The target is small ribosomal subunit protein bS6 from Elusimicrobium minutum.

Target sequence: MRTYETVTILKPQLSDNEVAEFLNSAKEFITKAGGEIVSEEKLGRRRFTHEIDHVRDGFYVYLKFRALPAFVKSWDEMAKLNEQILRSIVMLSIEIKAKAQTVK

Starting binder sequence: QNFAGKSFDEVIEEFKKLLISEFGISKNSPEFKAFEKWVERLKKDPPKDSSLYEYIKKGKKVKSDKEAMILLQILYLEFFELQ

Predicted structure:
Amino acid sequence: MRTYETVTILKPQLSDNEVAEFLNSAKEFITKAGGEIVSEEKLGRRRFTHEIDHVRDGFYVYLKFRALPAFVKSWDEMAKLNEQILRSIVMLSIEIKAKAQTVK
Amino acid sequence: QNFAGKSFDEVIEEFKKLLISEFGISKNSPEFKAFEKWVERLKKDPPKDSSLYEYIKKGKKVKSDKEAMILLQILYLEFFELQ
């Protein structure tokens, strides 16, 4: 089990309820794979730095979770198929060292 | 890691390390060179209403490791996914 963080950009048209439903579904996807949720946050609507023809902003959400390394591919595959997701990235958390000591 | 107080330049240097170590992008690759050119353009004339403007023009510093990780993820998304 490793600790991961994701910033996921959702379509800007989603309502607050739709964002909350996305977060619930994402947490279930993680926990059904044997993972653990550490924290979550709605980062809000943010403007892109790039001048894109028809997409100028998105609704950013954050999750910190524990999962097996193989889950990262499963997340990426889910994100490609989810029509609510514009873009998503999963990175290894920089806080792993302290948690690794307690897990052993 | 203690990222509290790190500048945009310091976060960029950390991102370069991640490109090499986590994404397998060598310093000689077109992608790495394109990233460096992109950063030069952002620092010279950042879009005023962009998510990165506060860090580049107003000298905002990251306040925590969490904020740093969010910024690194935003940099990845801005460069690789939203171009």

All structures and binding changes described here are computed predictions, not laboratory measurements.

## Variant 1: position 81

Replacing E with L at position 81, in the binder's fourth helix, is predicted to stabilize the complex. The glutamate forms a salt bridge with target R87. Leucine gives that up but still lies against the arginine and adds a backbone hydrogen bond to it, while binder L82 gains contact with target I9. Nonpolar packing may matter more here than charge pairing. This variant becomes the working design.

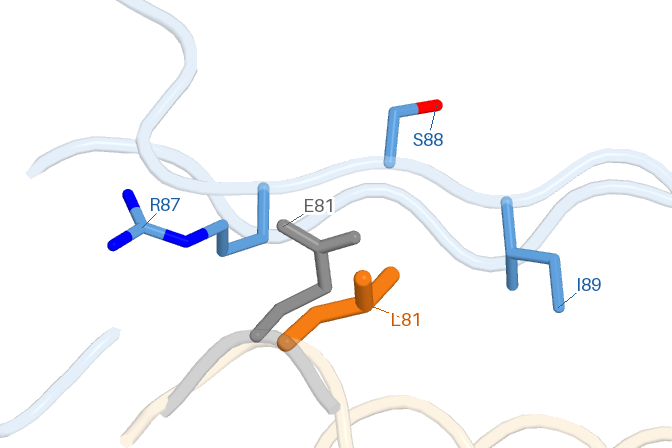
E to L at position 81 near target R87, S88 and I89, with the old side chain gray, the new one orange and target residues blue. These views use one predicted model apiece and draw its polar contacts as dashes; only those that persist from model to model count as bonds in the text.

## Variant 2: position 78

The calculation disfavors E to H at position 78, in the same helix. Glutamate hydrogen-bonds to target T49, H50 and Y60. Histidine rests against target F48, T49 and Y60 but keeps only the bond to Y60. Its ring is apparently a poor substitute for the polar network, and E78 stays.

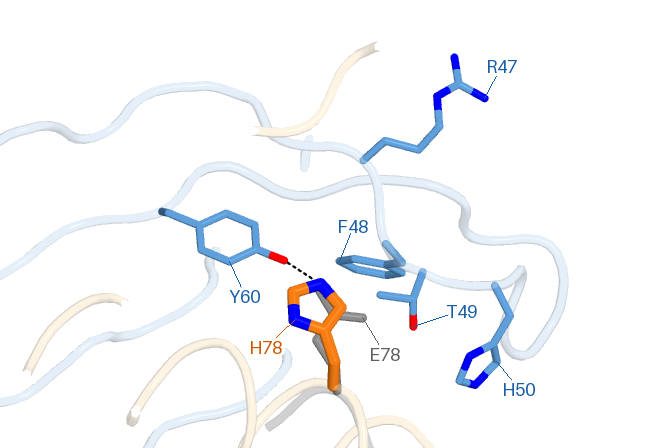
E to H at position 78, with target F48, T49, H50 and Y60.

## Variant 3: position 72

L to F at position 72, also in helix 4, is superior by the score. Leucine only grazes target I94, whereas phenylalanine settles against target M91. Binder M69 also reaches that methionine, and binder F23 meets target I89. The larger ring probably fills out a hydrophobic cluster. F72 joins the working design.

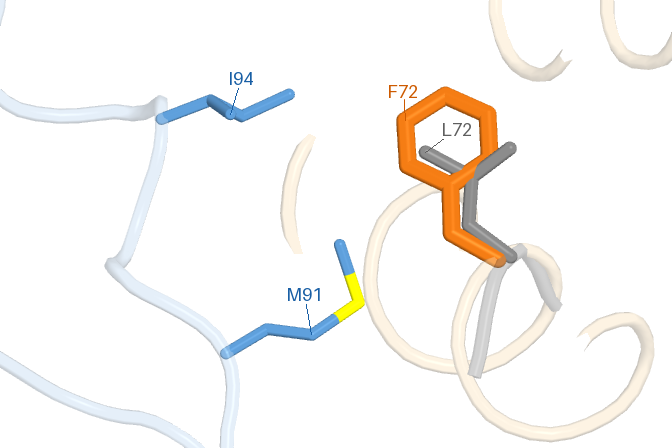
L to F at position 72, beside target M91 and I94.

## Variant 4: position 76

One helical turn along, Y to V at position 76 is strongly disfavored. Both residues touch target I89, so the direct contact does not explain the size of the effect. The cause may be indirect: binder Q73 loses its hydrogen bond to the backbone of target T6, and valine, which branches close to the main chain, generally suits helices poorly. Y76 is retained.

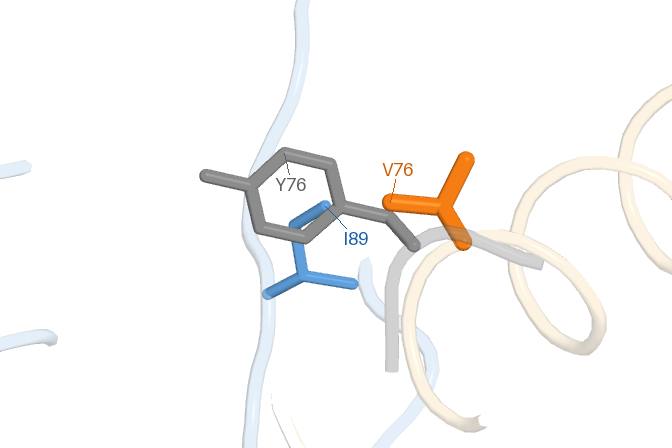
Y to V at position 76, against target I89.

## Variant 5: position 42

In helix 2, L to Y at position 42 is inferior by the score. Either side chain contacts target T49, but with tyrosine, binder F72 and L81 lose their packing against target M91 and R87, respectively. The bulkier ring may shift how helix 4 sits. The working design keeps L42.

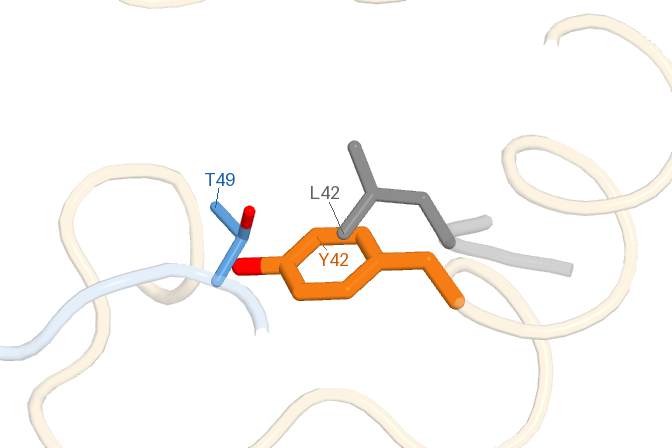
L to Y at position 42, next to target T49.

## Variant 6: position 82

L to F at position 82, at the end of helix 4, is predicted to destabilize the complex. Leucine nestles among target I9, F48, I52 and R87, while phenylalanine reaches only F48. Since both are hydrophobic, shape is the likely difficulty. L82 remains.

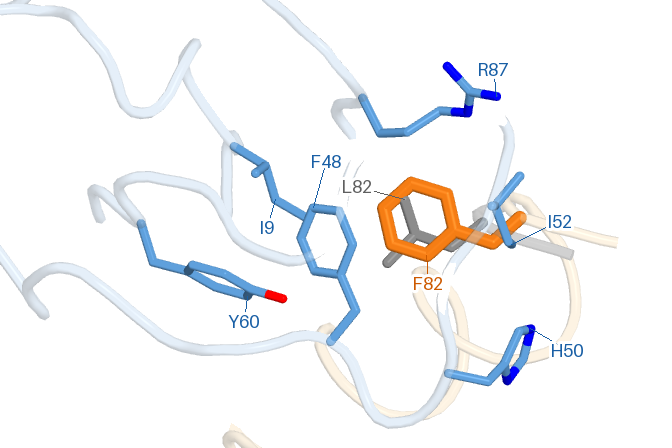
L to F at position 82, with target I9, F48, I52 and R87.

## Variant 7: position 70

I to K at position 70, in helix 4, is far inferior by the score. Isoleucine covers L43 and Y62 on the target's strands. Lysine keeps Y62 but leaves L43 and pairs with target E41, which loses its salt bridge to binder K66. The variant thus seems to sacrifice hydrophobic packing merely to exchange one ion pair for another. I70 stays.

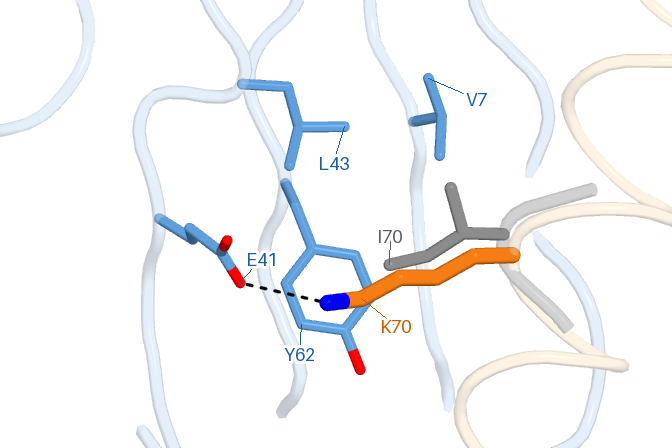
I to K at position 70, near target E41, L43 and Y62.

## Variant 8: positions 77 and 81

Combining L to V at position 77 with L to A at position 81 is disfavored by the calculation. Binder L77 spans target V7, I9, R87, S88 and I89, and the shorter valine misses V7 and S88. Alanine touches target I52 but surrenders the packing and hydrogen bond to R87. Either truncation could weaken the hold of helix 4 on the strands, and both leucines are kept.

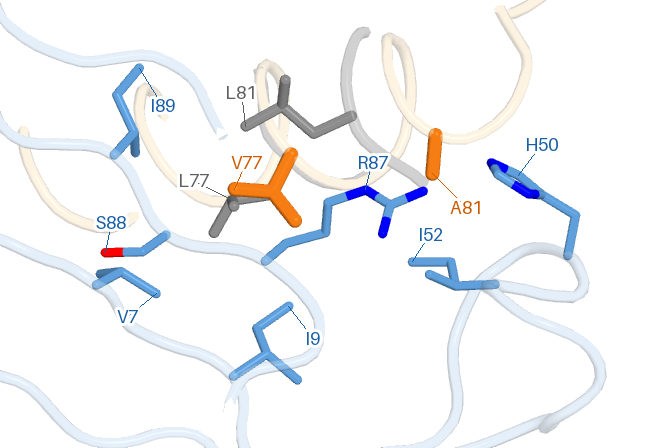
L to V at position 77 and L to A at position 81, with target V7, I9, I52, R87, S88 and I89.

## Variant 9: position 69

The score places M to I at position 69 below the working design. Both side chains reach from helix 4 to target E5, M91 and I94, but binder Q73 again loses its bond to the backbone of target T6. Rigid, branched isoleucine may nudge the helix where flexible methionine can adapt. M69 is retained.

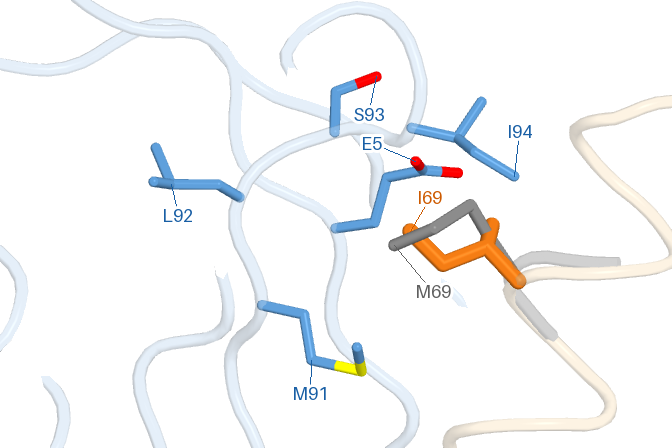
M to I at position 69, among target E5, M91 and I94.

## Variant 10: position 82

L to Y at position 82 is disfavored. Tyrosine lies against the target's loop residues H50 and I52, abandoning I9, F48 and R87, and binder L81 loses its backbone hydrogen bond to that arginine. As with phenylalanine, an aromatic ring appears not to fit the leucine's niche. The working design is unchanged.

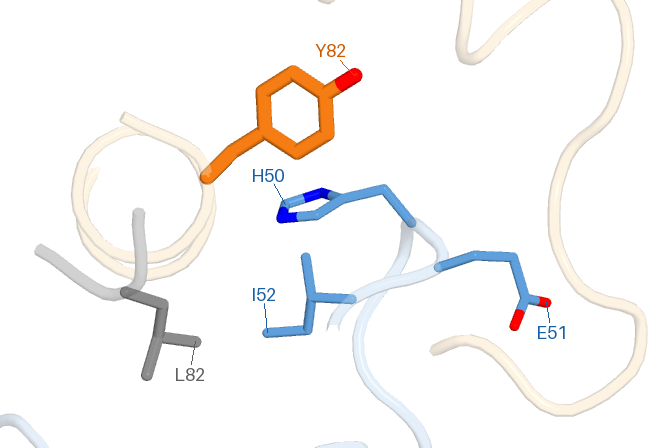
L to Y at position 82 near target H50, E51 and I52, with the old binder overlaid on the new pose.

## Variant 11: positions 76 and 81

Together, Y to R at position 76 and L to M at position 81 are predicted to destabilize the complex greatly. Arginine still touches target I89, and methionine contacts target I9 and R87, though without the backbone hydrogen bond. Binder F3, F23 and F72 lose contact with target I94, I89 and M91, respectively. A charge may disturb this hydrophobic patch, but the two effects cannot be separated. Neither replacement is kept.

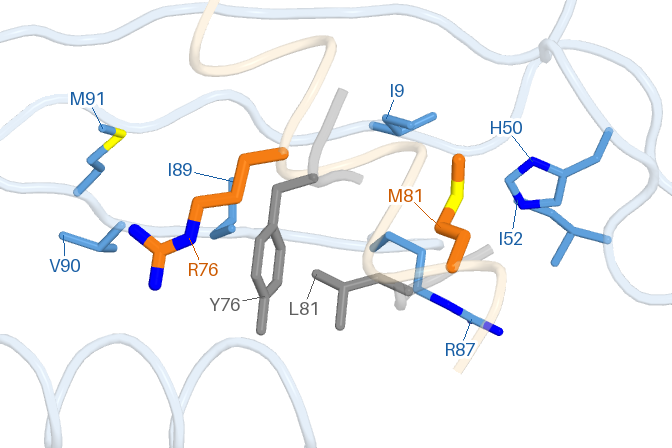
Y to R at position 76 and L to M at position 81, with target I9, R87, I89 and M91.

## Variant 12: positions 51 and 66

Together, S to A at position 51 and K to Q at position 66 are strongly favored by the calculation. In a binder loop, alanine touches target R46 just as serine does. In helix 4, glutamine trades the lysine's salt bridge with target E41 for a hydrogen bond to target S39, while staying against Y62. Binder F72 also gains target I94. The contacts change more at position 66, but neither replacement is tested alone, so the credit belongs to the pair. Both enter the working design.

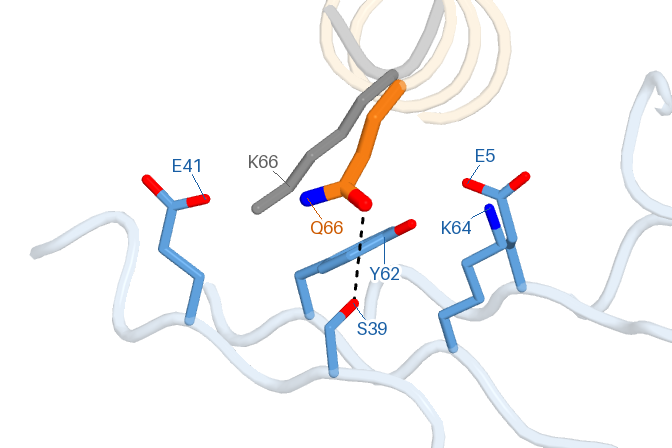
K to Q at position 66, near target S39, E41 and Y62.

## Variant 13: position 82

L to V at position 82 is inferior by the score. In the working design, leucine contacts target I9, F48 and R87, whereas valine meets only target H50. It is probably too short to reach the same surface, and L82 stays.

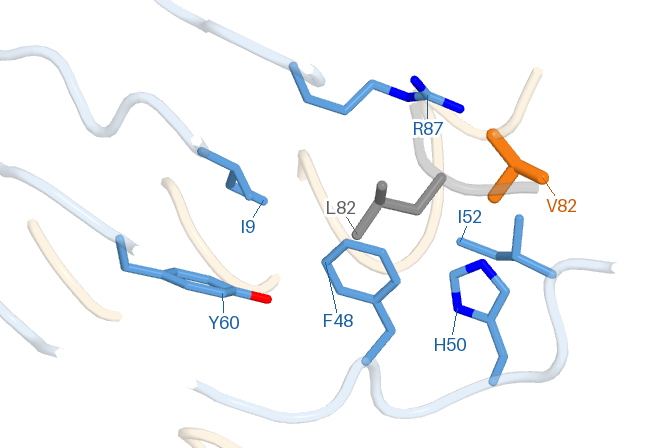
L to V at position 82, with target I9, F48, H50 and R87.

## Variant 14: positions 70 and 82

I to T at position 70 with L to Q at position 82 is heavily disfavored. Threonine merely brushes target V7, L43 and Y62. Glutamine leaves target I9, F48 and R87 for H50 and I52, and binder L81 no longer packs against the arginine. Both replacements put polar groups at hydrophobic anchor points, so either could contribute. Neither is carried forward.

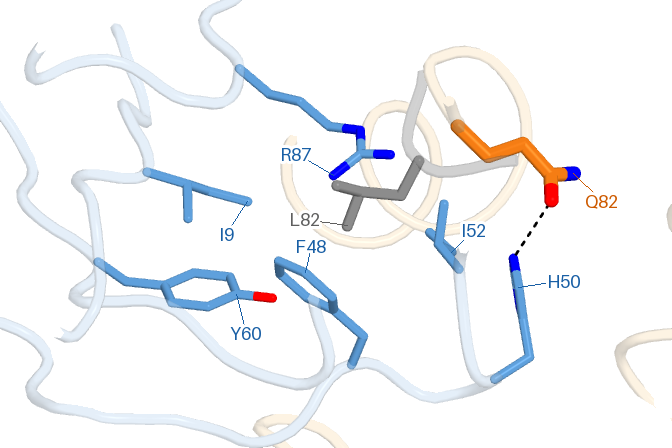
L to Q at position 82, with target I9, F48, H50, I52 and R87.

## Variant 15: positions 49 and 69

For D to W at position 49 with M to N at position 69, the prediction is a large destabilization. In the binder loop, tryptophan leans on target R47, but the backbone-to-backbone hydrogen bond disappears. Asparagine hydrogen-bonds to target E5 while giving up M91, S93 and I94, and binder Q66 loses its bond to target S39. The cost may arise at either site. D49 and M69 remain.

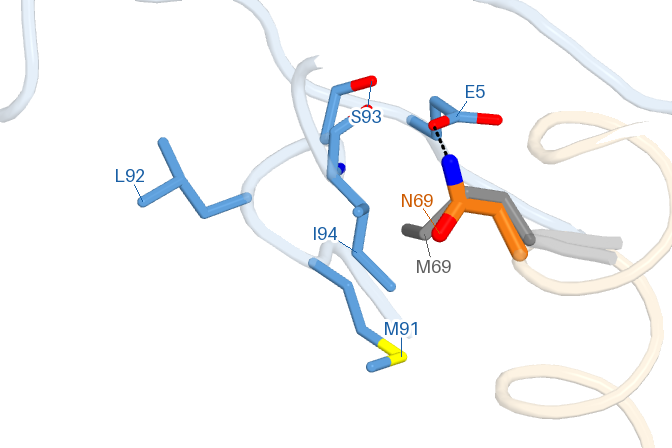
M to N at position 69, with target E5, M91, S93 and I94.

## Variant 16: position 82

L to S at position 82 is far inferior by the score. Serine touches only target H50 in place of I9, F48 and R87, and the bond from binder Q66 to target S39 is lost as well. Small and polar, serine presumably offers neither the reach nor the nonpolar surface of leucine. L82 is kept.

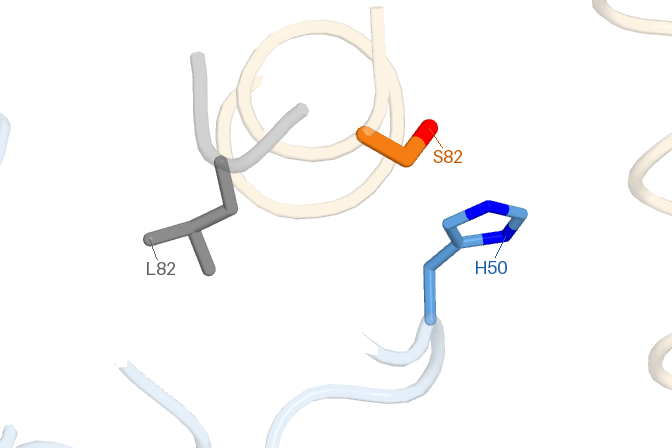
L to S at position 82 beside target H50, with the old binder overlaid on the new pose.

## What the predictions favor

The best design is variant 12, far superior to the start by the score. It carries S to A at position 51, K to Q at position 66, L to F at position 72 and E to L at position 81.

Final sequence: QNFAGKSFDEVIEEFKKLLISEFGISKNSPEFKAFEKWVERLKKDPPKDSALYEYIKKGKKVKSDQEAMILFQILYLEFFLLQ

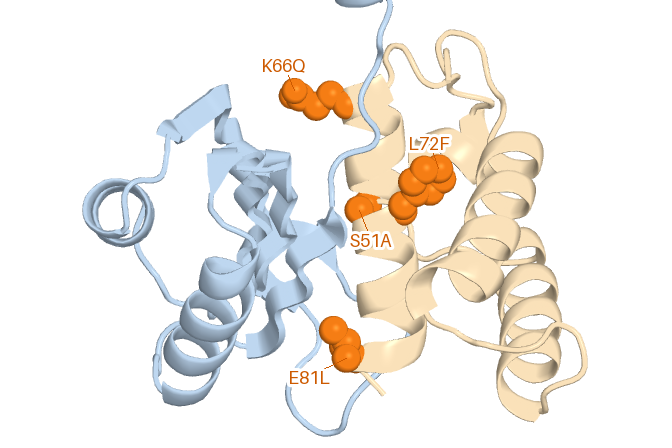
The final complex, with the target pale blue, the binder pale orange and side chains that differ from the start as orange spheres.

The predictions favor a binder that lays a mostly hydrophobic face of helix 4 across the target's strands. Flexible M69 and aromatic F72 cover target M91 and I94, I70 covers target L43 and Y62, and Y76 and L77 meet the surface around target I89. Beside target R87, leucine is preferred to glutamate at position 81. Position 82 calls for a fitted aliphatic side chain, with leucine outranking every aromatic, shorter or polar alternative tried.

Specific hydrogen bonds accompany this packing: binder Q73 to the backbone of target T6 and V7, binder E78 to target T49 and Y60, and the backbone of binder D49 to that of target R47. Neutral Q66 and small A51 are favored as a pair. The calculations argue against histidine at 78, tyrosine at 42, isoleucine at 69 and valine at 76, and more broadly against shortening the hydrophobic anchors or making them polar or charged, even when a new salt bridge results.